Mutations in a minibinder against a DUF2288 protein

An aspartate at the start of a helix marked one end of the site on the target, a DUF2288 domain-containing protein from Pseudomonadota, and a hydrophobic patch flanked by arginines marked the other. All effects on binding were estimated from computed structures, and none was tested experimentally.

Target sequence: MQPIDPQADSQPDMDPLELERVKLNQETARIAWTELQRFFAQGTVIWVSADLDLVEMGQRFTRDDAQGVAAEMERGAIARVGDDQARAWLQADASLWALVVRPWILVQE

Starting 72-residue binder: PPPQKPAEERGEYYEDFFNIPPEETLRAARERLEREGVKEGQLATLELIIEMAEEIGDYEIAEEYLDIYLAQ

Computed backbone of the complex, before any changes:
């Protein structure tokens, strides 16, 4: 099974945005919610809707795209994780896709 | 999409980031509760305070917040 397009890693001149995306994708990990609860206390866990690409959202945070992030929060596509969601994930023994962009952790079910 | 890279290559950087002492978690959770006040929407914060206090061995704090939790 081919994991990715074989030409992506062999191309001599990937643009900087594509290189950034590859790095962020490689840094995305499946993590148990119990490992993330400590960051929930800090208020730094951001839920990302399944309709969005987690890595692309990570790129917005990396680039400090404050207007883009605010727009997604306003339309409800991302949000800080609240108590109700935290309890639901704890009760479900949830594991989530997580991407760290200091000081934030972006999570997606 | 899922990551392509083995977890151990990320571990050193993320291990430091994820290695938060329970005392720091307790402090942050108590500050969050103080700032927002105790209300129905904060049961997860109360549960976390209790768990961290027990992990530290501060059973006086754990019992105090358990009483608050049960009063909800």
């Amino acid at each position: 099974m081919q994991p990715i397009d074989p030409q992506a890693d062999s191309q001599p001149d990937m643009d900087p945005l594509e290189l950034e995306r590859v790095k962020l994708n490689q840094e995305t990990a499946r993590i148990a919610w119990t490992e993330l609860q400590r960051f929930f206390a800090q208020g730094t866990v951001i839920w990302v809707s399944a309709d969005l690409d987690l890595v692309e959202m990570g790129q917005r945070f990396t680039r400090d795209d404050a207007q883009g992030v605010a727009a997604e929060m306003e339309r409800g596509a991302i949000a800080r994780v609240g108590d109700d969601q935290a309890r639901a994930w704890l009760q479900a023994d949830a594991s989530l896709w997580a991407l760290v962009v200091r000081p934030w952790i972006l999570v997606q079910e | 999409p899922p990551p392509q890279k083995p977890a151990e290559e990320r571990g050193e950087y993320y291990e430091d980031f994820f290695n938060i002492p329970p005392e720091e978690t307790l402090r942050a959770a108590r500050e969050r509760l103080e700032r927002e006040g105790v209300k129905e929407g904060q049961l997860a914060t109360l549960e976390l305070i209790i768990e961290m206090a027990e992990e530290i061995g501060d059973y006086e704090i754990a019992e105090e917040y358990l009483d608050i939790y049960l009063a909800q």

The binder's first helix laid Tyr14, Phe17 and Phe18 on the patch, which included target Ile31, Phe39, Val100 and Ile105. Its second helix crossed target Arg38 to Ala41, and its third began at the aspartate, Asp83. Each step mutated the baseline, the best design up to that point.

The first step, Q4P, left predicted affinity about the same. Neither residue held a steady target contact from the binder's N-terminal loop, although the pose shifted and binder Pro2 left target Trp97. Gln4 was retained.

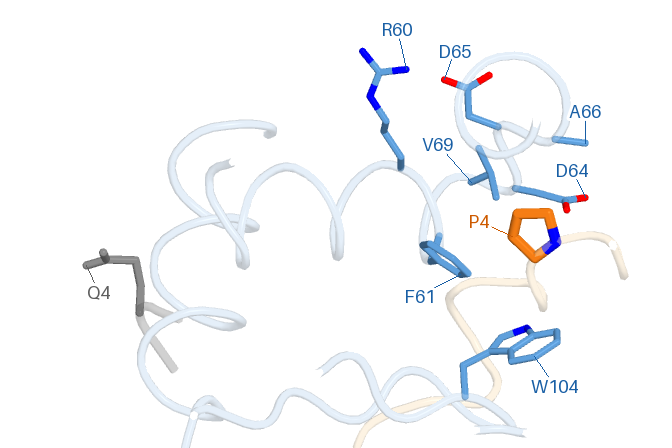
Q4P near target Arg60, Phe61 and Trp104, with the old binder laid onto the new pose (old side chain gray, new orange, target blue). In every panel, a dashed line is a polar contact in that particular model; the description keeps to bonds found in a majority of the models.

E47Q, in the third helix, was also computed to be neutral and was not kept. The glutamate had formed a salt bridge with target Arg87, whereas the uncharged glutamine lay against target Leu90, suggesting that the bridge was dispensable.

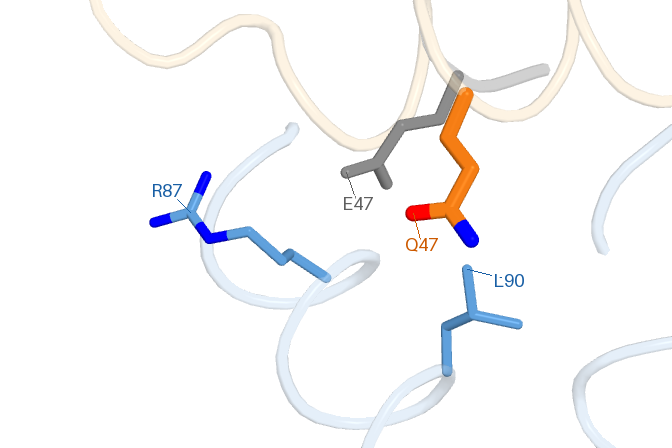
E47Q with target Arg87 and Leu90.

With P3N, predicted binding hardly changed. The loop proline had rested on target Asn25 and Thr28, which asparagine only grazed, so that packing probably contributed little. The baseline stood.

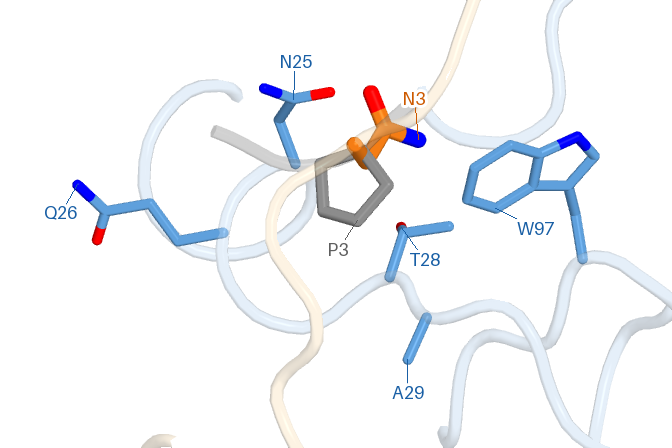
P3N with target Asn25, Thr28 and Trp97.

E24Y, in the second helix, was predicted to bind worse and was dropped. Glutamate had only brushed target Gln42, and the bulkier tyrosine variant could not be placed reliably. So marginal a contact did not explain the loss.

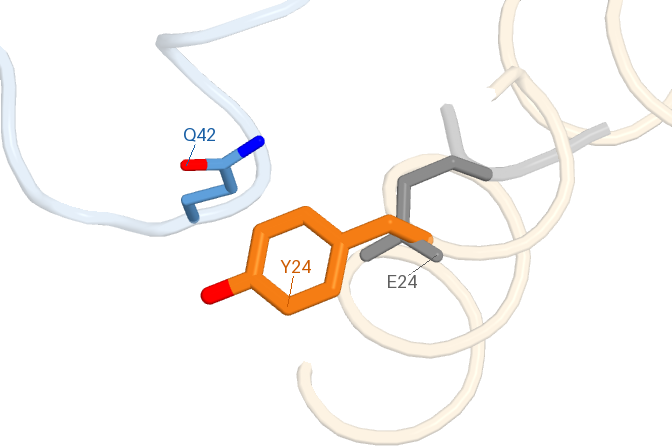
E24Y beside target Gln42.

Y14H increased predicted affinity and entered the baseline. Tyrosine had packed against target Glu27 and Val100 and hydrogen-bonded to the Glu27 backbone, while histidine kept only the Val100 contact. The smaller polar ring may have fitted the patch's edge better, although no new contact accounted for the gain.

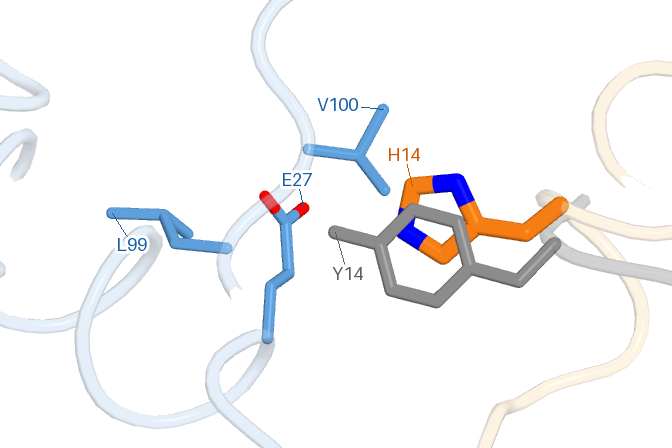
Y14H with target Glu27, Leu99 and Val100.

Q4P with R32E was computed to be strongly unfavorable and was discarded. In this baseline, binder Gln4 made a backbone hydrogen bond to target Asn25, and Arg32, in the second helix, bonded to the backbone of target Phe40 and paired with target Asp83. The variant had no reliable pose. Glutamate cannot donate that hydrogen bond and might repel the aspartate, but its effect was not isolated.

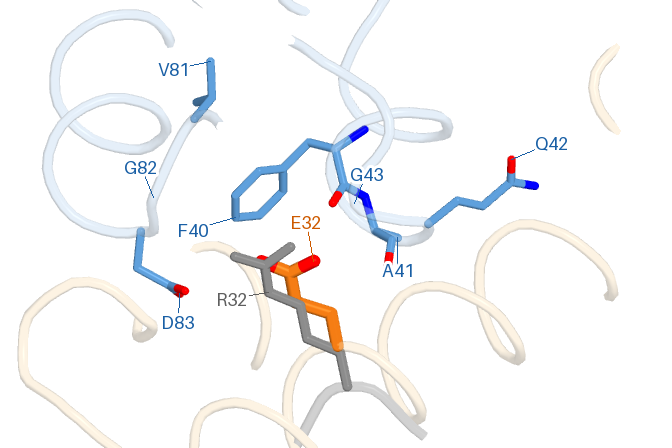
R32E laid onto the earlier pose, with target Phe40, Val81 and Asp83.

A29I with E36Y made predicted binding much weaker, and neither was kept. Binder Ala29 had lightly touched target Ala41, and loop residue Glu36 had sat near the like charge of target Asp83. Larger side chains may have crowded the interface, but the modeled complex was too uncertain to tell.

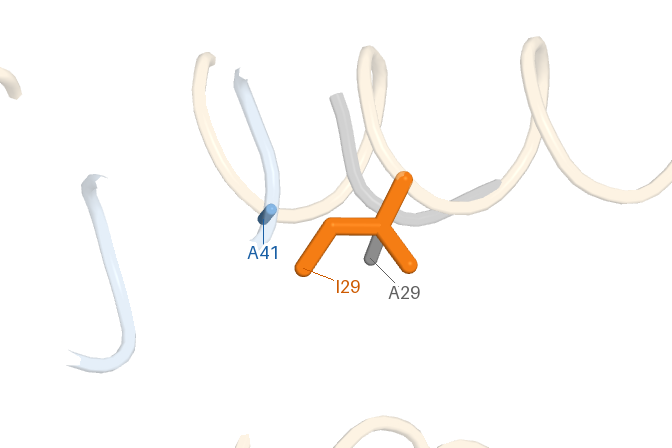
A29I laid onto the earlier pose, beside target Ala41.

F18T decreased predicted affinity, so Phe18 stayed. Its ring had packed against target Ile31, Phe39, Val100 and Ile105, whereas threonine merely skimmed target Glu35. Binder Phe17 picked up target Ile31 and Leu36 while losing Arg102, which apparently did not compensate for leaving a small polar residue to cover the patch.

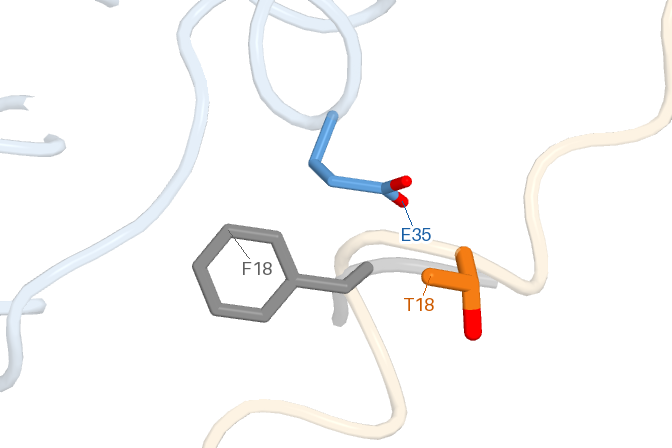
F18T with target Glu35, the old binder laid onto the new pose.

L43I, at the start of the third helix, was computed to be favorable and was carried forward. Both side chains lay against target Arg87, but Ile43 added a backbone hydrogen bond to target Asp83. The β-branched residue may have adjusted how the helix end met the aspartate. Salt bridges from binder Arg32 and Glu47 were lost despite the improvement.

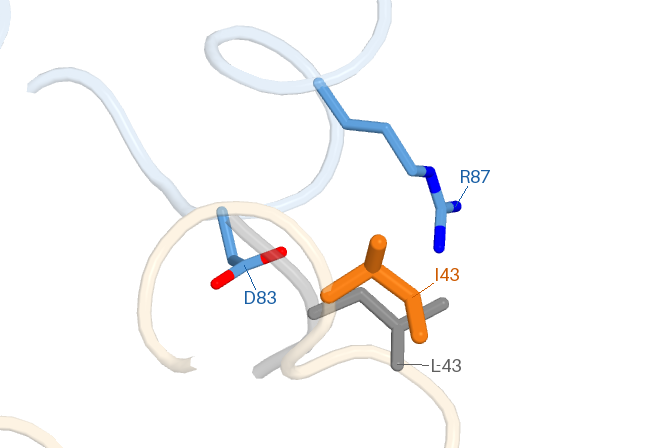
L43I with target Asp83 and Arg87.

The variant carrying F17Y and T25V was predicted to bind far worse and was set aside. Binder Phe17 had nestled among target Phe39, Val100, Arg102, Pro103 and Ile105, and binder Thr25 had met target Arg38. No dependable pose emerged. Burying a hydroxyl could have been costly, though the valine may also have contributed.

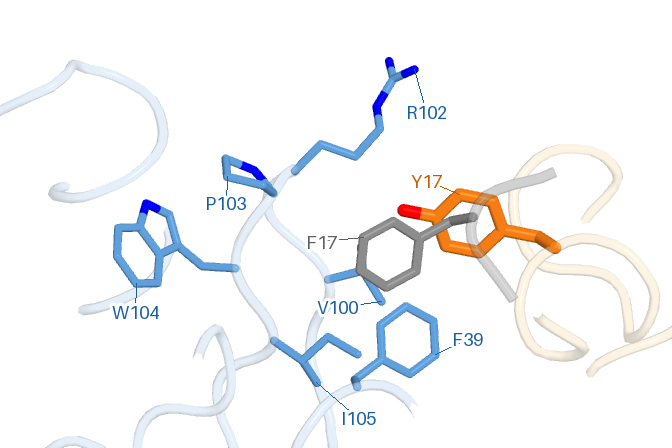
F17Y with target Phe39, Val100, Arg102 and Ile105.

H14I sharply decreased predicted affinity and was rejected. Histidine had rested on target Val100, and with isoleucine the binder's placement became uncertain. Since both tyrosine and histidine had supported a pose, a flat ring with a polar group seemed to suit this position better than a branched aliphatic chain.

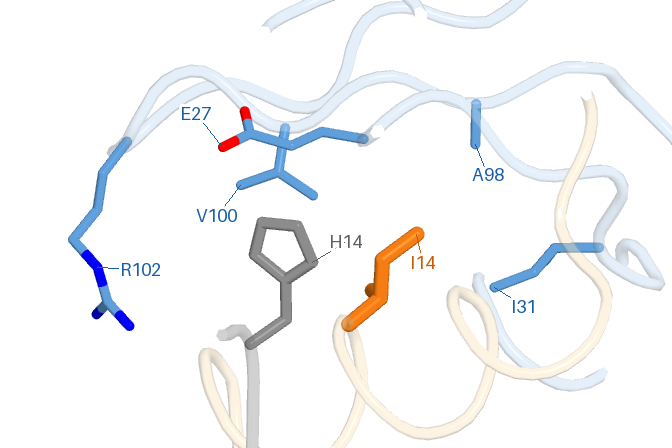
H14I with target Glu27, Ile31 and Val100.

Predicted binding was also much weaker for H14M with G41N, leaving the baseline unchanged. Methionine removed the ring beside target Val100, and asparagine replaced a loop glycine that had grazed target Asp83 and Asp84. Without a trustworthy pose, either the missing ring or the less flexible loop could have been responsible.

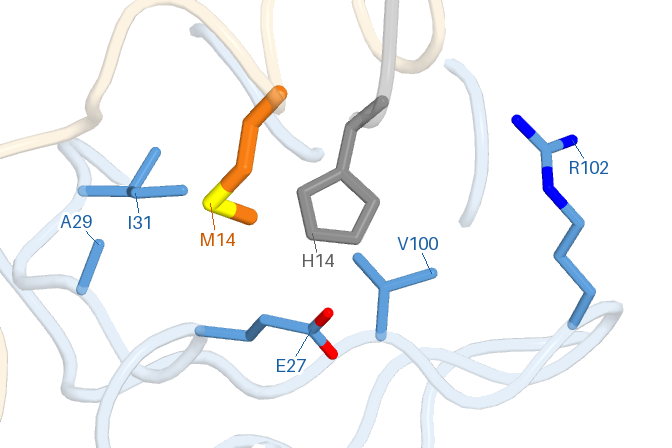
H14M with target Glu27, Ile31 and Val100.

R32K was computed to be highly unfavorable and was not adopted. Arginine had packed against target Phe40 and hydrogen-bonded to the backbones of Phe40 and Val81. Lysine preserved the charge yet gave no settled pose, implying that the guanidinium group's shape and multiple hydrogen-bond donors mattered beyond charge alone.

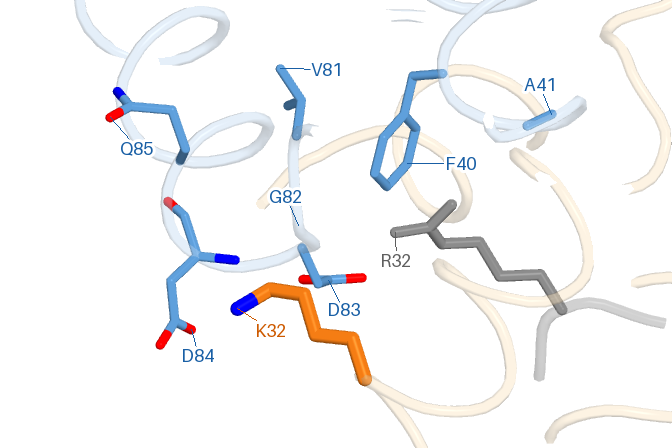
R32K laid onto the earlier pose, with target Phe40, Val81 and Asp83.

P2N with T45R greatly decreased predicted affinity, and both were dropped. Binder Pro2 had lain on target Trp97, while Thr45 had hydrogen-bonded to target Asp83 through both backbone and side chain. The variant could not be positioned with confidence. Arginine probably could not reproduce the short hydroxyl bond, although the two mutations were not separated.

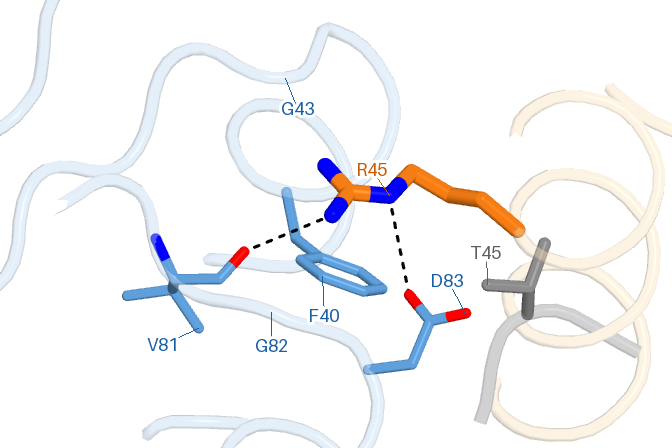
T45R with target Phe40, Val81 and Asp83.

K5R with A7E strengthened predicted binding, and both joined the baseline. Near the binder's N-terminus, Lys5 had brushed target Asn25 and Ala7 had packed against target Ala29, but neither replacement made a lasting target contact. Elsewhere, binder Phe18 gained a backbone hydrogen bond to target Arg38, and Arg32 regained its bridge to target Asp83 as Ile43 lost its bond there. The benefit appeared indirect and could not be assigned to either mutation.

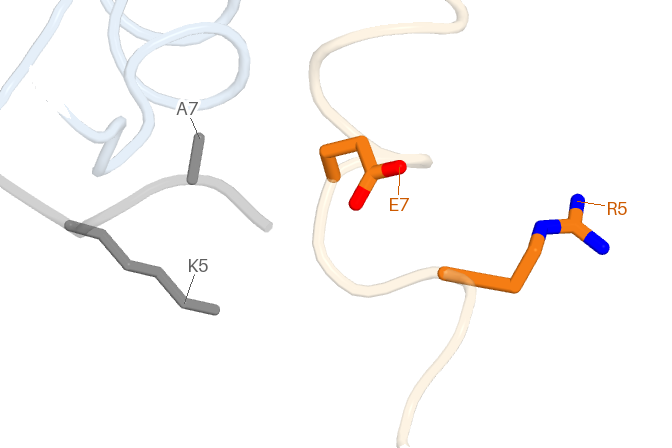
K5R and A7E, with the old binder laid onto the new pose.

H14Y with Q42N was predicted to bind much worse and was discarded. Binder His14 had contacted target Val100, and the binder's loop residue Gln42 had contacted target Asp83; the variant's pose was unresolved. Tyrosine had been inferior to histidine but tolerated earlier, so the shorter asparagine or the intervening mutations may have deepened the loss.

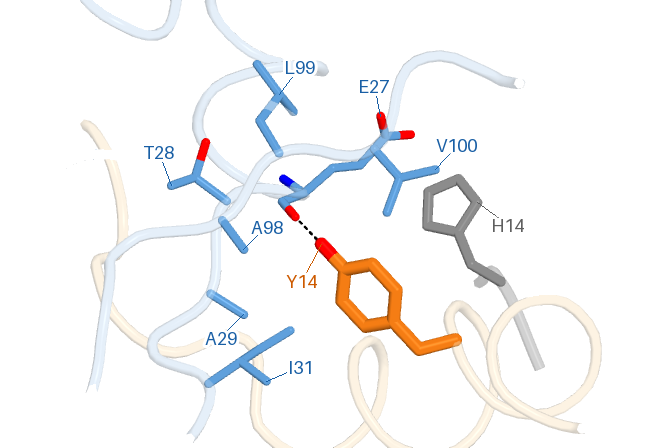
H14Y with target Glu27, Ile31 and Val100.

V38P with D67E greatly increased predicted affinity, and both were kept. Neither position, in the loop before the third helix or in the fourth helix, steadily touched the target before or after. At target Asp83, binder Ile43 recovered its backbone hydrogen bond and the like charge of Glu36 withdrew, while the Arg32 bridge and Gln42 contact disappeared. Proline may have stiffened the loop favorably, but neither mutation was tested alone.

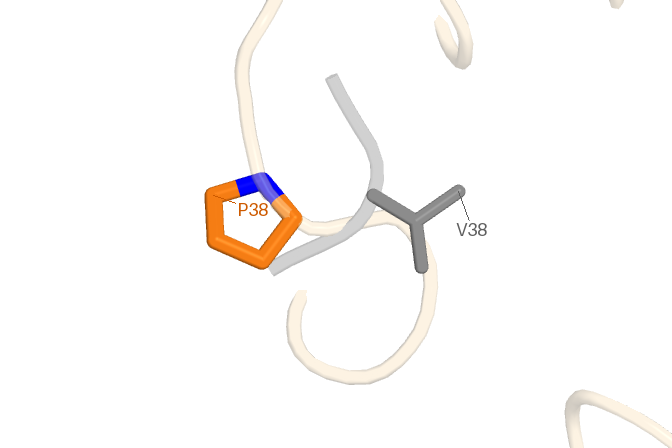
V38P, with no target residue close enough to be drawn.

The best design combined K5R, A7E, Y14H, V38P, L43I and D67E. It was predicted to bind far better than the starting design, with a confidently modeled interface.

Final sequence: PPPQRPEEERGEYHEDFFNIPPEETLRAARERLEREGPKEGQIATLELIIEMAEEIGDYEIAEEYLEIYLAQ

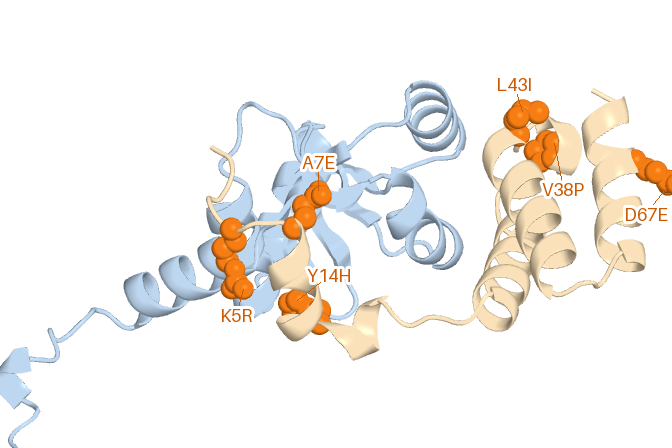
The final complex, with the target pale blue, the binder pale orange and the mutated side chains as orange spheres.

Overall, the predictions favored phenylalanines at binder positions 17 and 18 to cover the hydrophobic patch, with histidine at 14 beside target Val100. They favored arginine at 32 to engage the backbones of target Phe40 and Val81, and a helix beginning with Ile43, Ala44 and Thr45 to offer backbone amides and a hydroxyl to target Asp83. Proline at 38 and glutamate at 67 were favored as a pair, away from the interface, while salt bridges to target Asp83 and Arg87 appeared optional. The clearest things to avoid were a small polar residue at 18, a branched aliphatic one at 14, lysine at 32 and tyrosine at 24. Tyrosine at 17, glutamate at 32 and bulkier residues at 29 or 45 were also disfavored, though only in paired mutations.